The binder covers the exposed edge of a β-sheet and the side of a neighboring helix on a DUF302 domain-containing protein from Monosporascus. This surface offers backbone groups for strand pairing, a stretch of hydrophobic side chains and a scattering of charges. The binder lays its first strand along the sheet and its second helix alongside.

Target sequence: MDYTYRAHLESGNYEAASEAIEALPRFNNFTEEPRDFGRLLSIAGEHGRKALQHQIGNPVAATTMAKYKVEASLYLSVTVLLHVDDGVVAFEYDRPRSMMRQFRHTALYEASERLDCGLYDRLCEITGRDEHA

Starting binder: HLEEEEEAAARAETRRRRRLELEIEFLGDEDGKRRYRVVVYDVDDDGRKEEVLVVELDEDGEDEAEAAGFSPRERALLRLARAALRFMLN

In silico complex, binder last:
Amino acid sequence: MDYTYRAHLESGNYEAASEAIEALPRFNNFTEEPRDFGRLLSIAGEHGRKALQHQIGNPVAATTMAKYKVEASLYLSVTVLLHVDDGVVAFEYDRPRSMMRQFRHTALYEASERLDCGLYDRLCEITGRDEHA
Amino acid sequence: HLEEEEEAAARAETRRRRRLELEIEFLGDEDGKRRYRVVVYDVDDDGRKEEVLVVELDEDGEDEAEAAGFSPRERALLRLARAALRFMLN
């Protein structure tokens, strides 16, 4: 992710920071590589397991939703797991809107619905590489 | 608007987890390339599966069927199917 907005925040240039955030992609991997949890299991003697852990954020949604309730920041990063389970490949994650329901804030929940739909529609772009390179 | 649609929408609204399962079946060799059928399911919290895409891909993720009639969501699901196949094979 491009972190240019941080320099603007440190300088107190809030309009420039906002513009930099709005120029970012809607969904970003916070890590350059997904965490290879399958290989990590080899330490425990579980070999050949396939599991990749992605950490996904939406910076534009994050600034809006945190404004309603800063506690929502606990759930603005979404863990998406790509794994093989008994020969079946699965993409799996806890939905943002389900987590945000606990705050009992209508505007926050409505924003979380948009976040949830956007994540579902963009899942391949977030977790995979372009197959037509 | 019908009560069944409202009940389905209520279940979708209360659904906590998103899970997409991709079943991959080897179909055999064709022109020196292995071919697979990939079925994509949307799985609800009770484990009920809804088939949302079926495609045939070769080992490189290329499909012989045109995706011209696919909706934007189906095209996204096709990209997921390709990613899942690559993940399984590598």

All structures here are computer models, and the effects on binding are predictions drawn from them, not measurements. Replacements are always in the binder, and each variant is compared with the working design, the best one so far.

## Variant 1: L80F+F87L

In the binder's second helix, L80 rests on target F91, L123 and C124. F87 sits against target K50, L52, L82, H83 and V84, with a backbone hydrogen bond to K50.

Predicted affinity decreases. F80 trades L123 for L82, while L87 loses L52 and H83. Moving the aromatic ring two turns along the helix apparently does not make up for the packing given up.

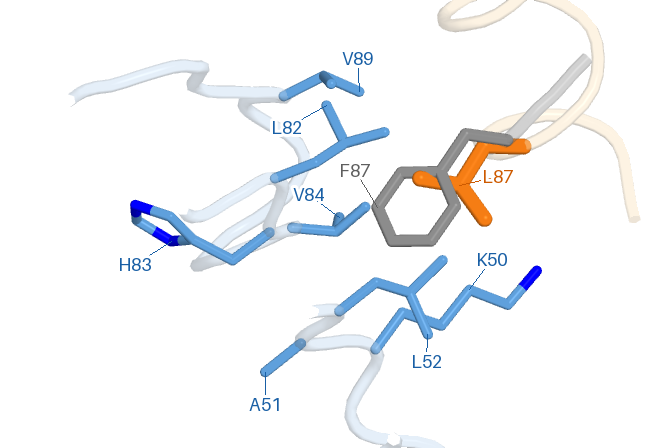
F87L near target K50, L52, L82 and V84, with the old side chain gray, the new one orange and target residues blue. The close-ups each come from a single predicted structure, whose polar contacts are dashed; some don't hold up in repeat predictions, and the text doesn't count them.

## Variant 2: R86E+F87L

Binder R86 only grazes target R129, while F87 lies among the side chains around target L82.

The pair is predicted to impair binding. E86 forms a salt bridge with R129 and L87 keeps the same partners, but binder L80 loses target L123 and C124. An exposed charge pair may be poor compensation for looser hydrophobic packing.

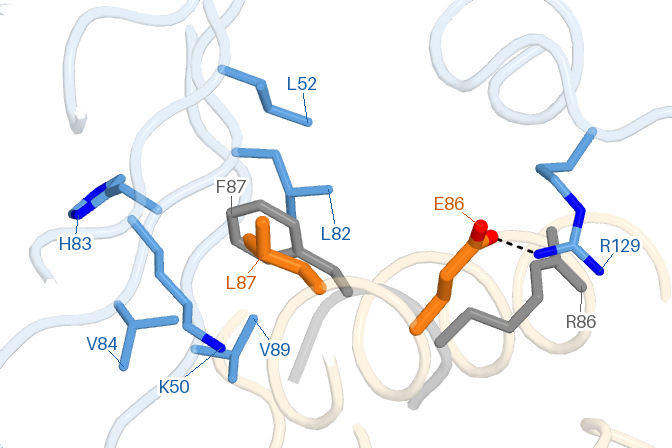
R86E+F87L with target R129, K50, L52 and L82.

## Variant 3: L22I+M88E

L22, in the binder's strand, pairs its backbone with target V89 and touches V89 and F91. M88, at the helix end, meets target G87 and V89 and hydrogen-bonds to K50 through its backbone.

Predicted binding is essentially unchanged, so the starting binder remains the working design. I22 keeps leucine's contacts, and E88 loses only G87. Position 88 may be exposed enough to tolerate a charge.

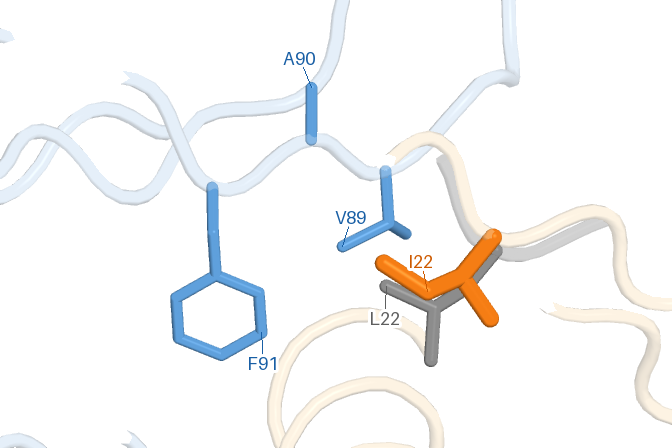
L22I beside target V89, A90 and F91.

## Variant 4: R79Y+R82K

Binder R79 lies against target C124 and E131 and forms a salt bridge with E125. Binder R82 has no lasting contact with the target.

This variant comes out behind in the prediction. Y79 retains only C124, and K82 still makes no steady contact. Losing a positive charge beside two glutamates is the likelier cause.

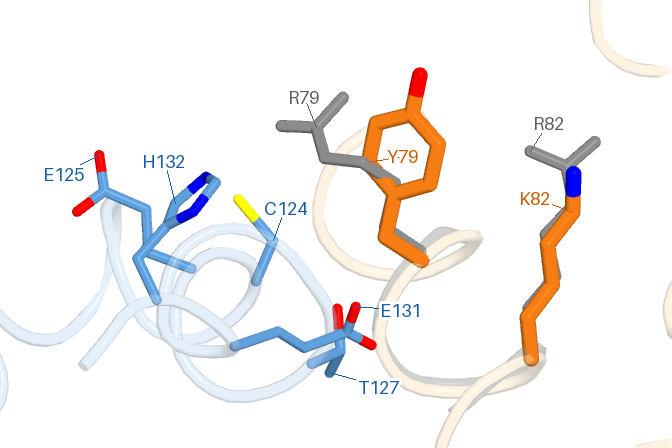
R79Y+R82K with target C124, E125 and E131.

## Variant 5: R16W+R17K

Binder R16 pairs its backbone with target R95 and touches S98. R17 begins the strand, forming salt bridges with target E92 and D94.

The predicted effect is neutral, and neither replacement is kept. W16 preserves its contacts and adds a backbone hydrogen bond to S98, while K17 loses both salt bridges. Either a gain offsets a loss, or those bridges contribute little.

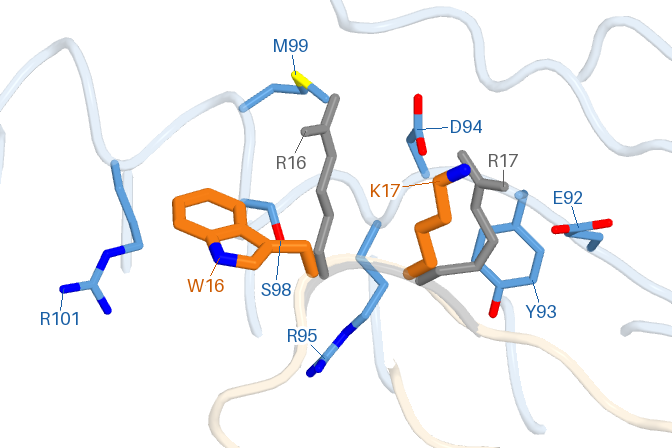
R16W+R17K near target E92, D94, R95 and S98.

## Variant 6: E21R+F87Y

Binder E21 touches target V88. F87, lodged beside target L52, L82 and V84, receives a hydroxyl group on its ring.

Predicted binding is much weaker, and the model cannot place the binder reliably. A hydroxyl could be costly in such nonpolar surroundings, but the charge reversal at position 21 may also be responsible.

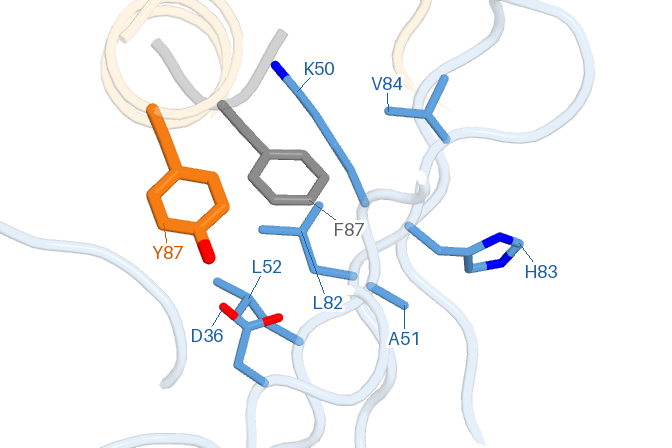
F87Y laid onto the earlier design's pose, near target K50, L52, L82 and V84.

## Variant 7: R18W+R19I

Binder R18 pairs its backbone with target Y93, lies against Y93, R95 and Y120, and forms a salt bridge with D116. R19 makes another with target E92.

Predicted affinity decreases sharply, leaving no dependable binding arrangement to inspect. Neither hydrophobic replacement can pair with an acid, which suggests that this part of the strand benefits from positive charge.

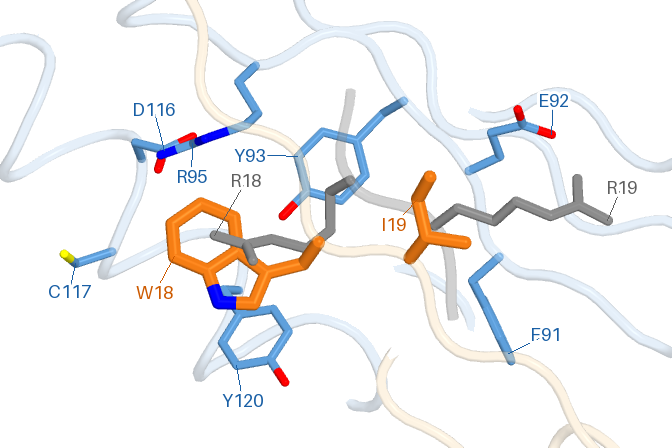
R18W+R19I laid onto the earlier design's pose, with target E92, Y93, D116 and Y120.

## Variant 8: E13Y+L22V

E13, in the binder's first helix, makes backbone hydrogen bonds to target R97 and R101. L22 leans on target V89 and F91.

The prediction barely moves, and the working design stays. Y13 has no steady contact, and V22 keeps only its backbone pairing with V89. Neither original side chain seems essential.

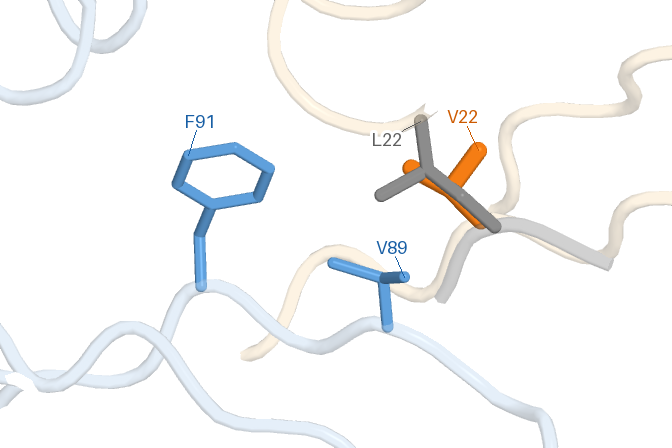
L22V with target V89 and F91.

## Variant 9: L22F+M88L

Binder L22 and M88 both touch target V89, with L22 also reaching F91 and M88 reaching G87.

Predicted affinity increases, making this the working design. F22 keeps the same partners with a larger surface, and L88 exchanges G87 for V84. Better hydrophobic coverage around V89 may outweigh binder R73's lost contacts with target Y120 and D121, though the two replacements cannot be judged separately.

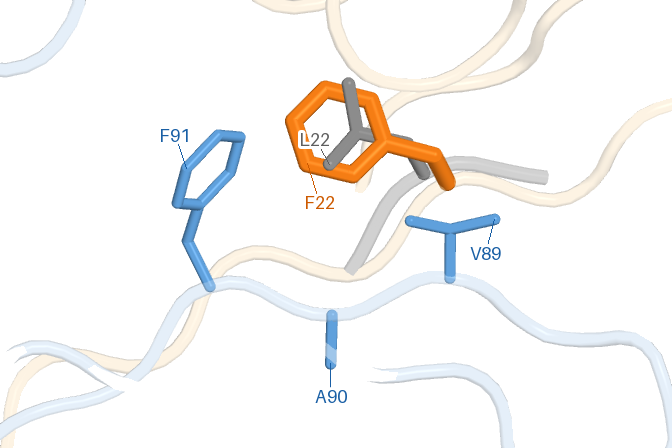
L22F against target V89, A90 and F91.

## Variant 10: F22N+A76Y

Binder F22 covers target V89 and F91. A76, a small residue in the second helix, has no steady target contact.

The predicted effect is positive, and both replacements are carried forward. Y76 lies against target Y120 and D121 and hydrogen-bonds to the Y120 backbone. N22 loses F91 but adds a side-chain hydrogen bond to the V89 backbone. Tyrosine plausibly bridges a gap that alanine left open, although asparagine may contribute too.

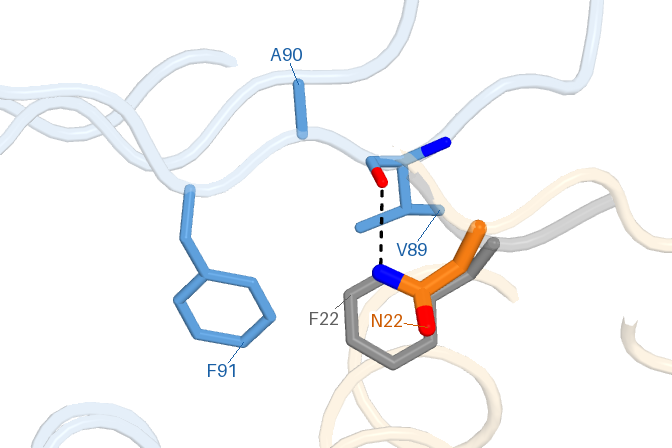
F22N beside target V89, A90 and F91.

## Variant 11: N22V+F87S

Binder N22 hydrogen-bonds to target V89 through both backbone and side chain. F87 spans the patch from target K50 to V84.

The combination is predicted to impair binding severely. V22 keeps only the backbone pairing, and S87 merely brushes K50, L82 and T127. Since valine was tolerated in variant 8, removing the large ring at position 87 is the stronger suspect.

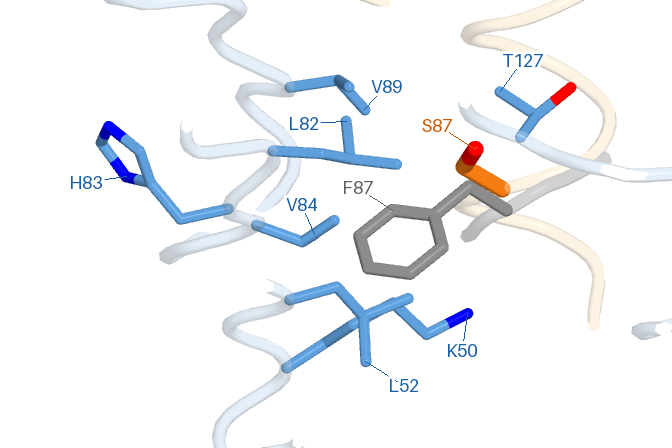
F87S with target K50, L52, L82, V84 and T127.

## Variant 12: R18L+Y76M

Binder R18 and Y76 both touch target Y120. R18 also reaches Y93, R95 and D116, while Y76 reaches D121.

This variant comes out far behind in the prediction, with no trustworthy placement on the target. Leucine cannot form a salt bridge, and methionine lacks tyrosine's ring and hydroxyl. Weakening two contacts around Y120 at once may be too much.

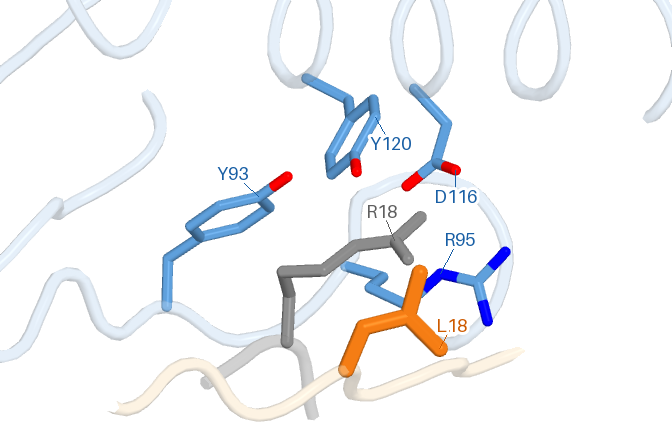
R18L laid onto the earlier design's pose, near target Y93, R95, D116 and Y120.

## Variant 13: E62H+A84P

E62, in a binder loop, only skims target H132. Binder A84 faces target V89 from within the second helix.

Predicted binding is far weaker, and the binder shifts. H62 makes no steady contact. P84 touches L82, V89 and F91, but binder Y76 loses its hydrogen bond to Y120 and its contact with D121. Proline lacks the backbone NH a helix needs, so distortion is a likely explanation.

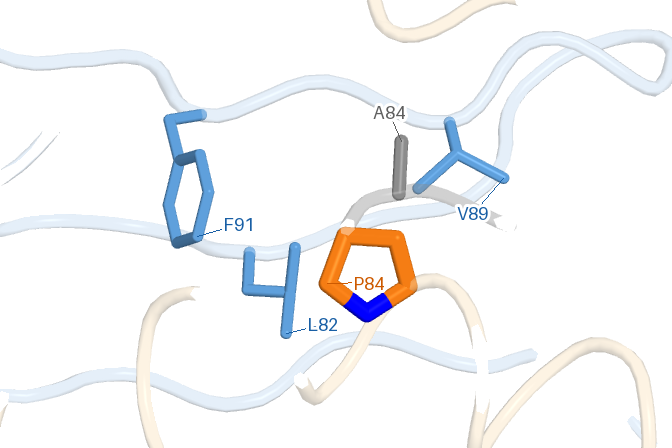
A84P with target L82, V89 and F91.

## Variant 14: F87L+N90A

Binder F87 occupies the patch around target L82, and N90, the last residue, lightly touches target K50.

The predicted effect is negative. A90 gains a backbone hydrogen bond to K50, but L87 now packs only against L82 and V84, and binder L88 loses V84. Leucine again seems to fill this site less well than phenylalanine.

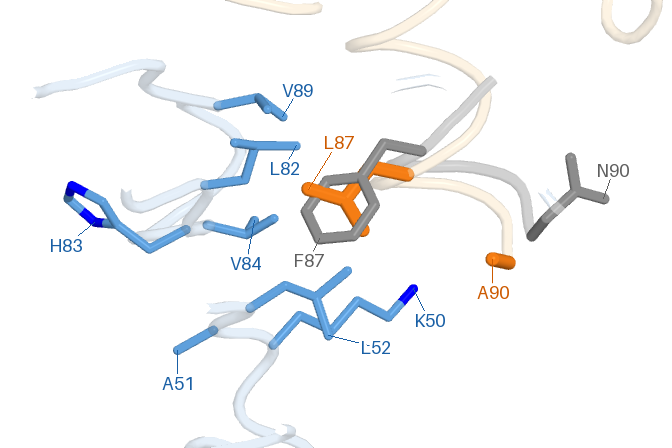
F87L+N90A near target K50, L52, L82 and V84.

## Variant 15: R17L+R19Y

Binder R17 and R19 both form salt bridges with target E92, and R17 also pairs with D94.

Predicted affinity decreases steeply, and the binder docks differently. L17 now pairs with the target F91 backbone and touches Y120 and L123. Y19 pairs with V89 and reaches target N13, A16, A17 and T127. The strand has slipped out of register, perhaps because the arginines helped align it and their replacements seek hydrophobic partners.

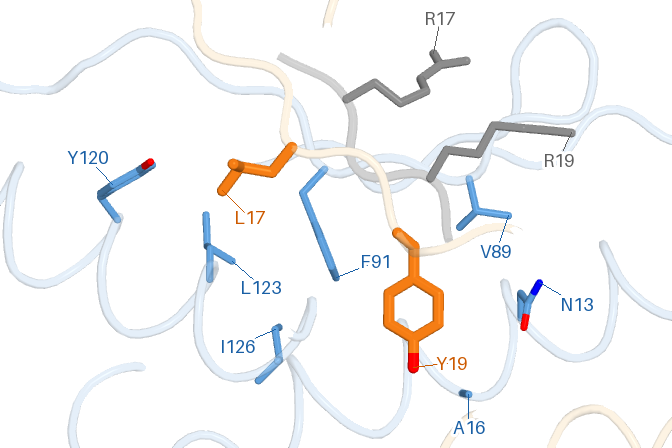
R17L+R19Y with the old binder laid onto the new pose, near target V89, F91, Y120 and L123.

## Variant 16: A84V+F87H

Binder A84 touches target V89, and one helical turn away F87 meets target L52, L82 and V84.

Predicted binding is much weaker, with no reliable model of the complex. Branched valine may crowd the helix face, and polar histidine may suit the hydrophobic patch poorly. Either could account for the result.

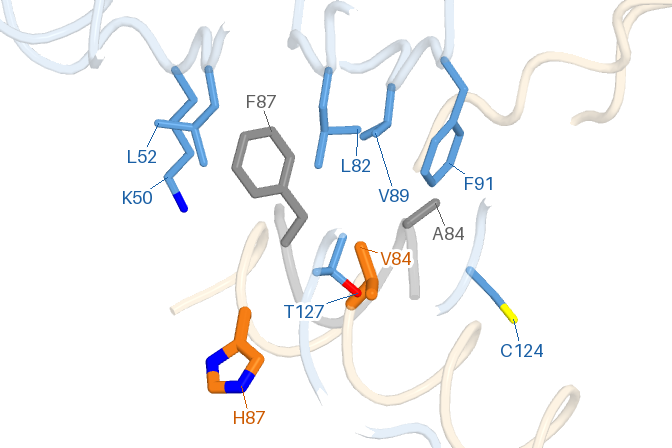
A84V+F87H laid onto the earlier design's pose, with target L52, L82, V89 and F91.

## Variant 17: L20F+N22F

Binder L20 pairs its backbone with target F91 and touches Y120. N22, on the same face of the strand, hydrogen-bonds to and touches target V89.

The pair is predicted to improve binding and becomes the working design. F20 extends to target L123, F22 regains F91, and both keep their backbone pairing. The two rings probably fill the space between the target's sheet and helix more completely, outweighing asparagine's lost hydrogen bond.

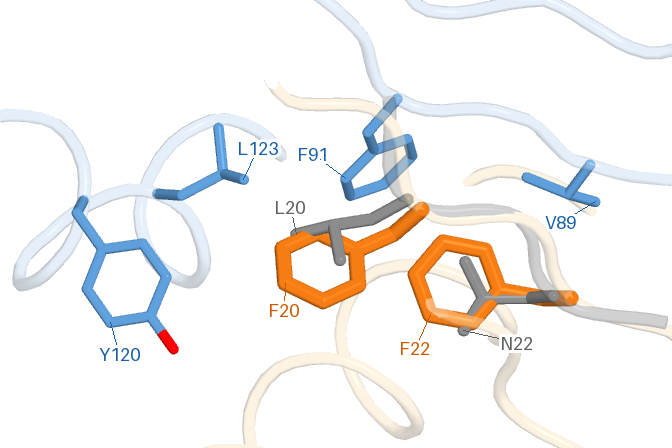
L20F+N22F with target V89, F91, Y120 and L123.

## Variant 18: F87L+L88I

Binder F87 now touches target V89, F91 and T127 as well as its original partners. L88 rests on target V84 and V89.

The predicted effect is strongly negative. L87 loses those three additional contacts and the hydrogen bond to K50, while I88 loses V84. Binder F20 and Y76 also shed contacts, suggesting that a poorer fit here loosens the wider interface.

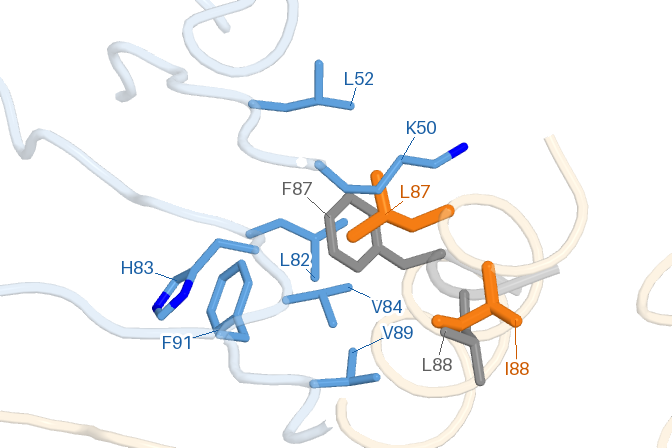
F87L+L88I near target L52, L82, V84, V89 and F91.

## What the target favors

The best design overall is variant 17, which carries L20F, L22F, A76Y and M88L relative to the start. Its predicted binding is far stronger than the starting binder's, and its interface is modelled with confidence.

Final binder: HLEEEEEAAARAETRRRRRFEFEIEFLGDEDGKRRYRVVVYDVDDDGRKEEVLVVELDEDGEDEAEAAGFSPRERYLLRLARAALRFLLN

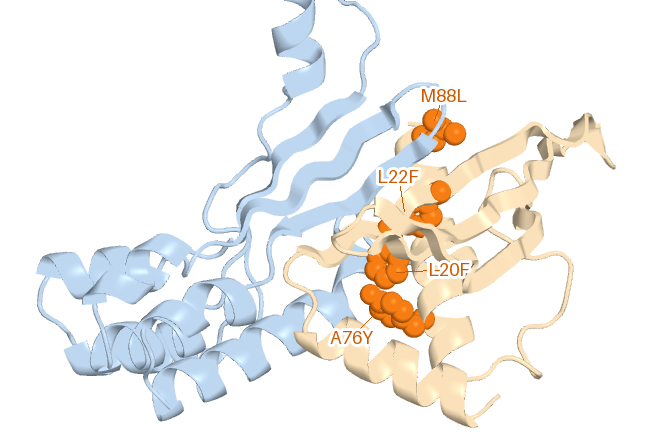
The whole final complex, with the target pale blue, the binder pale orange and side chains that differ from the start as orange spheres.

The predictions favor a binder strand paired with the backbone of target V89, F91, Y93 and R95. At its charged end, they favor arginines at binder positions 18 and 19, with R19 facing target E92; position 17 tolerated lysine. At its hydrophobic end, they favor phenylalanines at 20 and 22, covering target V89, F91, Y120 and L123, although position 22 accepts several side chains.

On the binder's helix, the favored pattern is tyrosine at 76 against target Y120 and D121, arginine at 79 near the acidic residues beyond C124, leucines at 80 and 88, and a small alanine at 84. Phenylalanine at 87 has the most consistent support: every variant replacing it was predicted to bind less well, though each also carried a second replacement.

The predictions argue against smaller or more polar residues at 87, proline or added bulk at 84, and hydrophobic substitutes for the strand's arginines.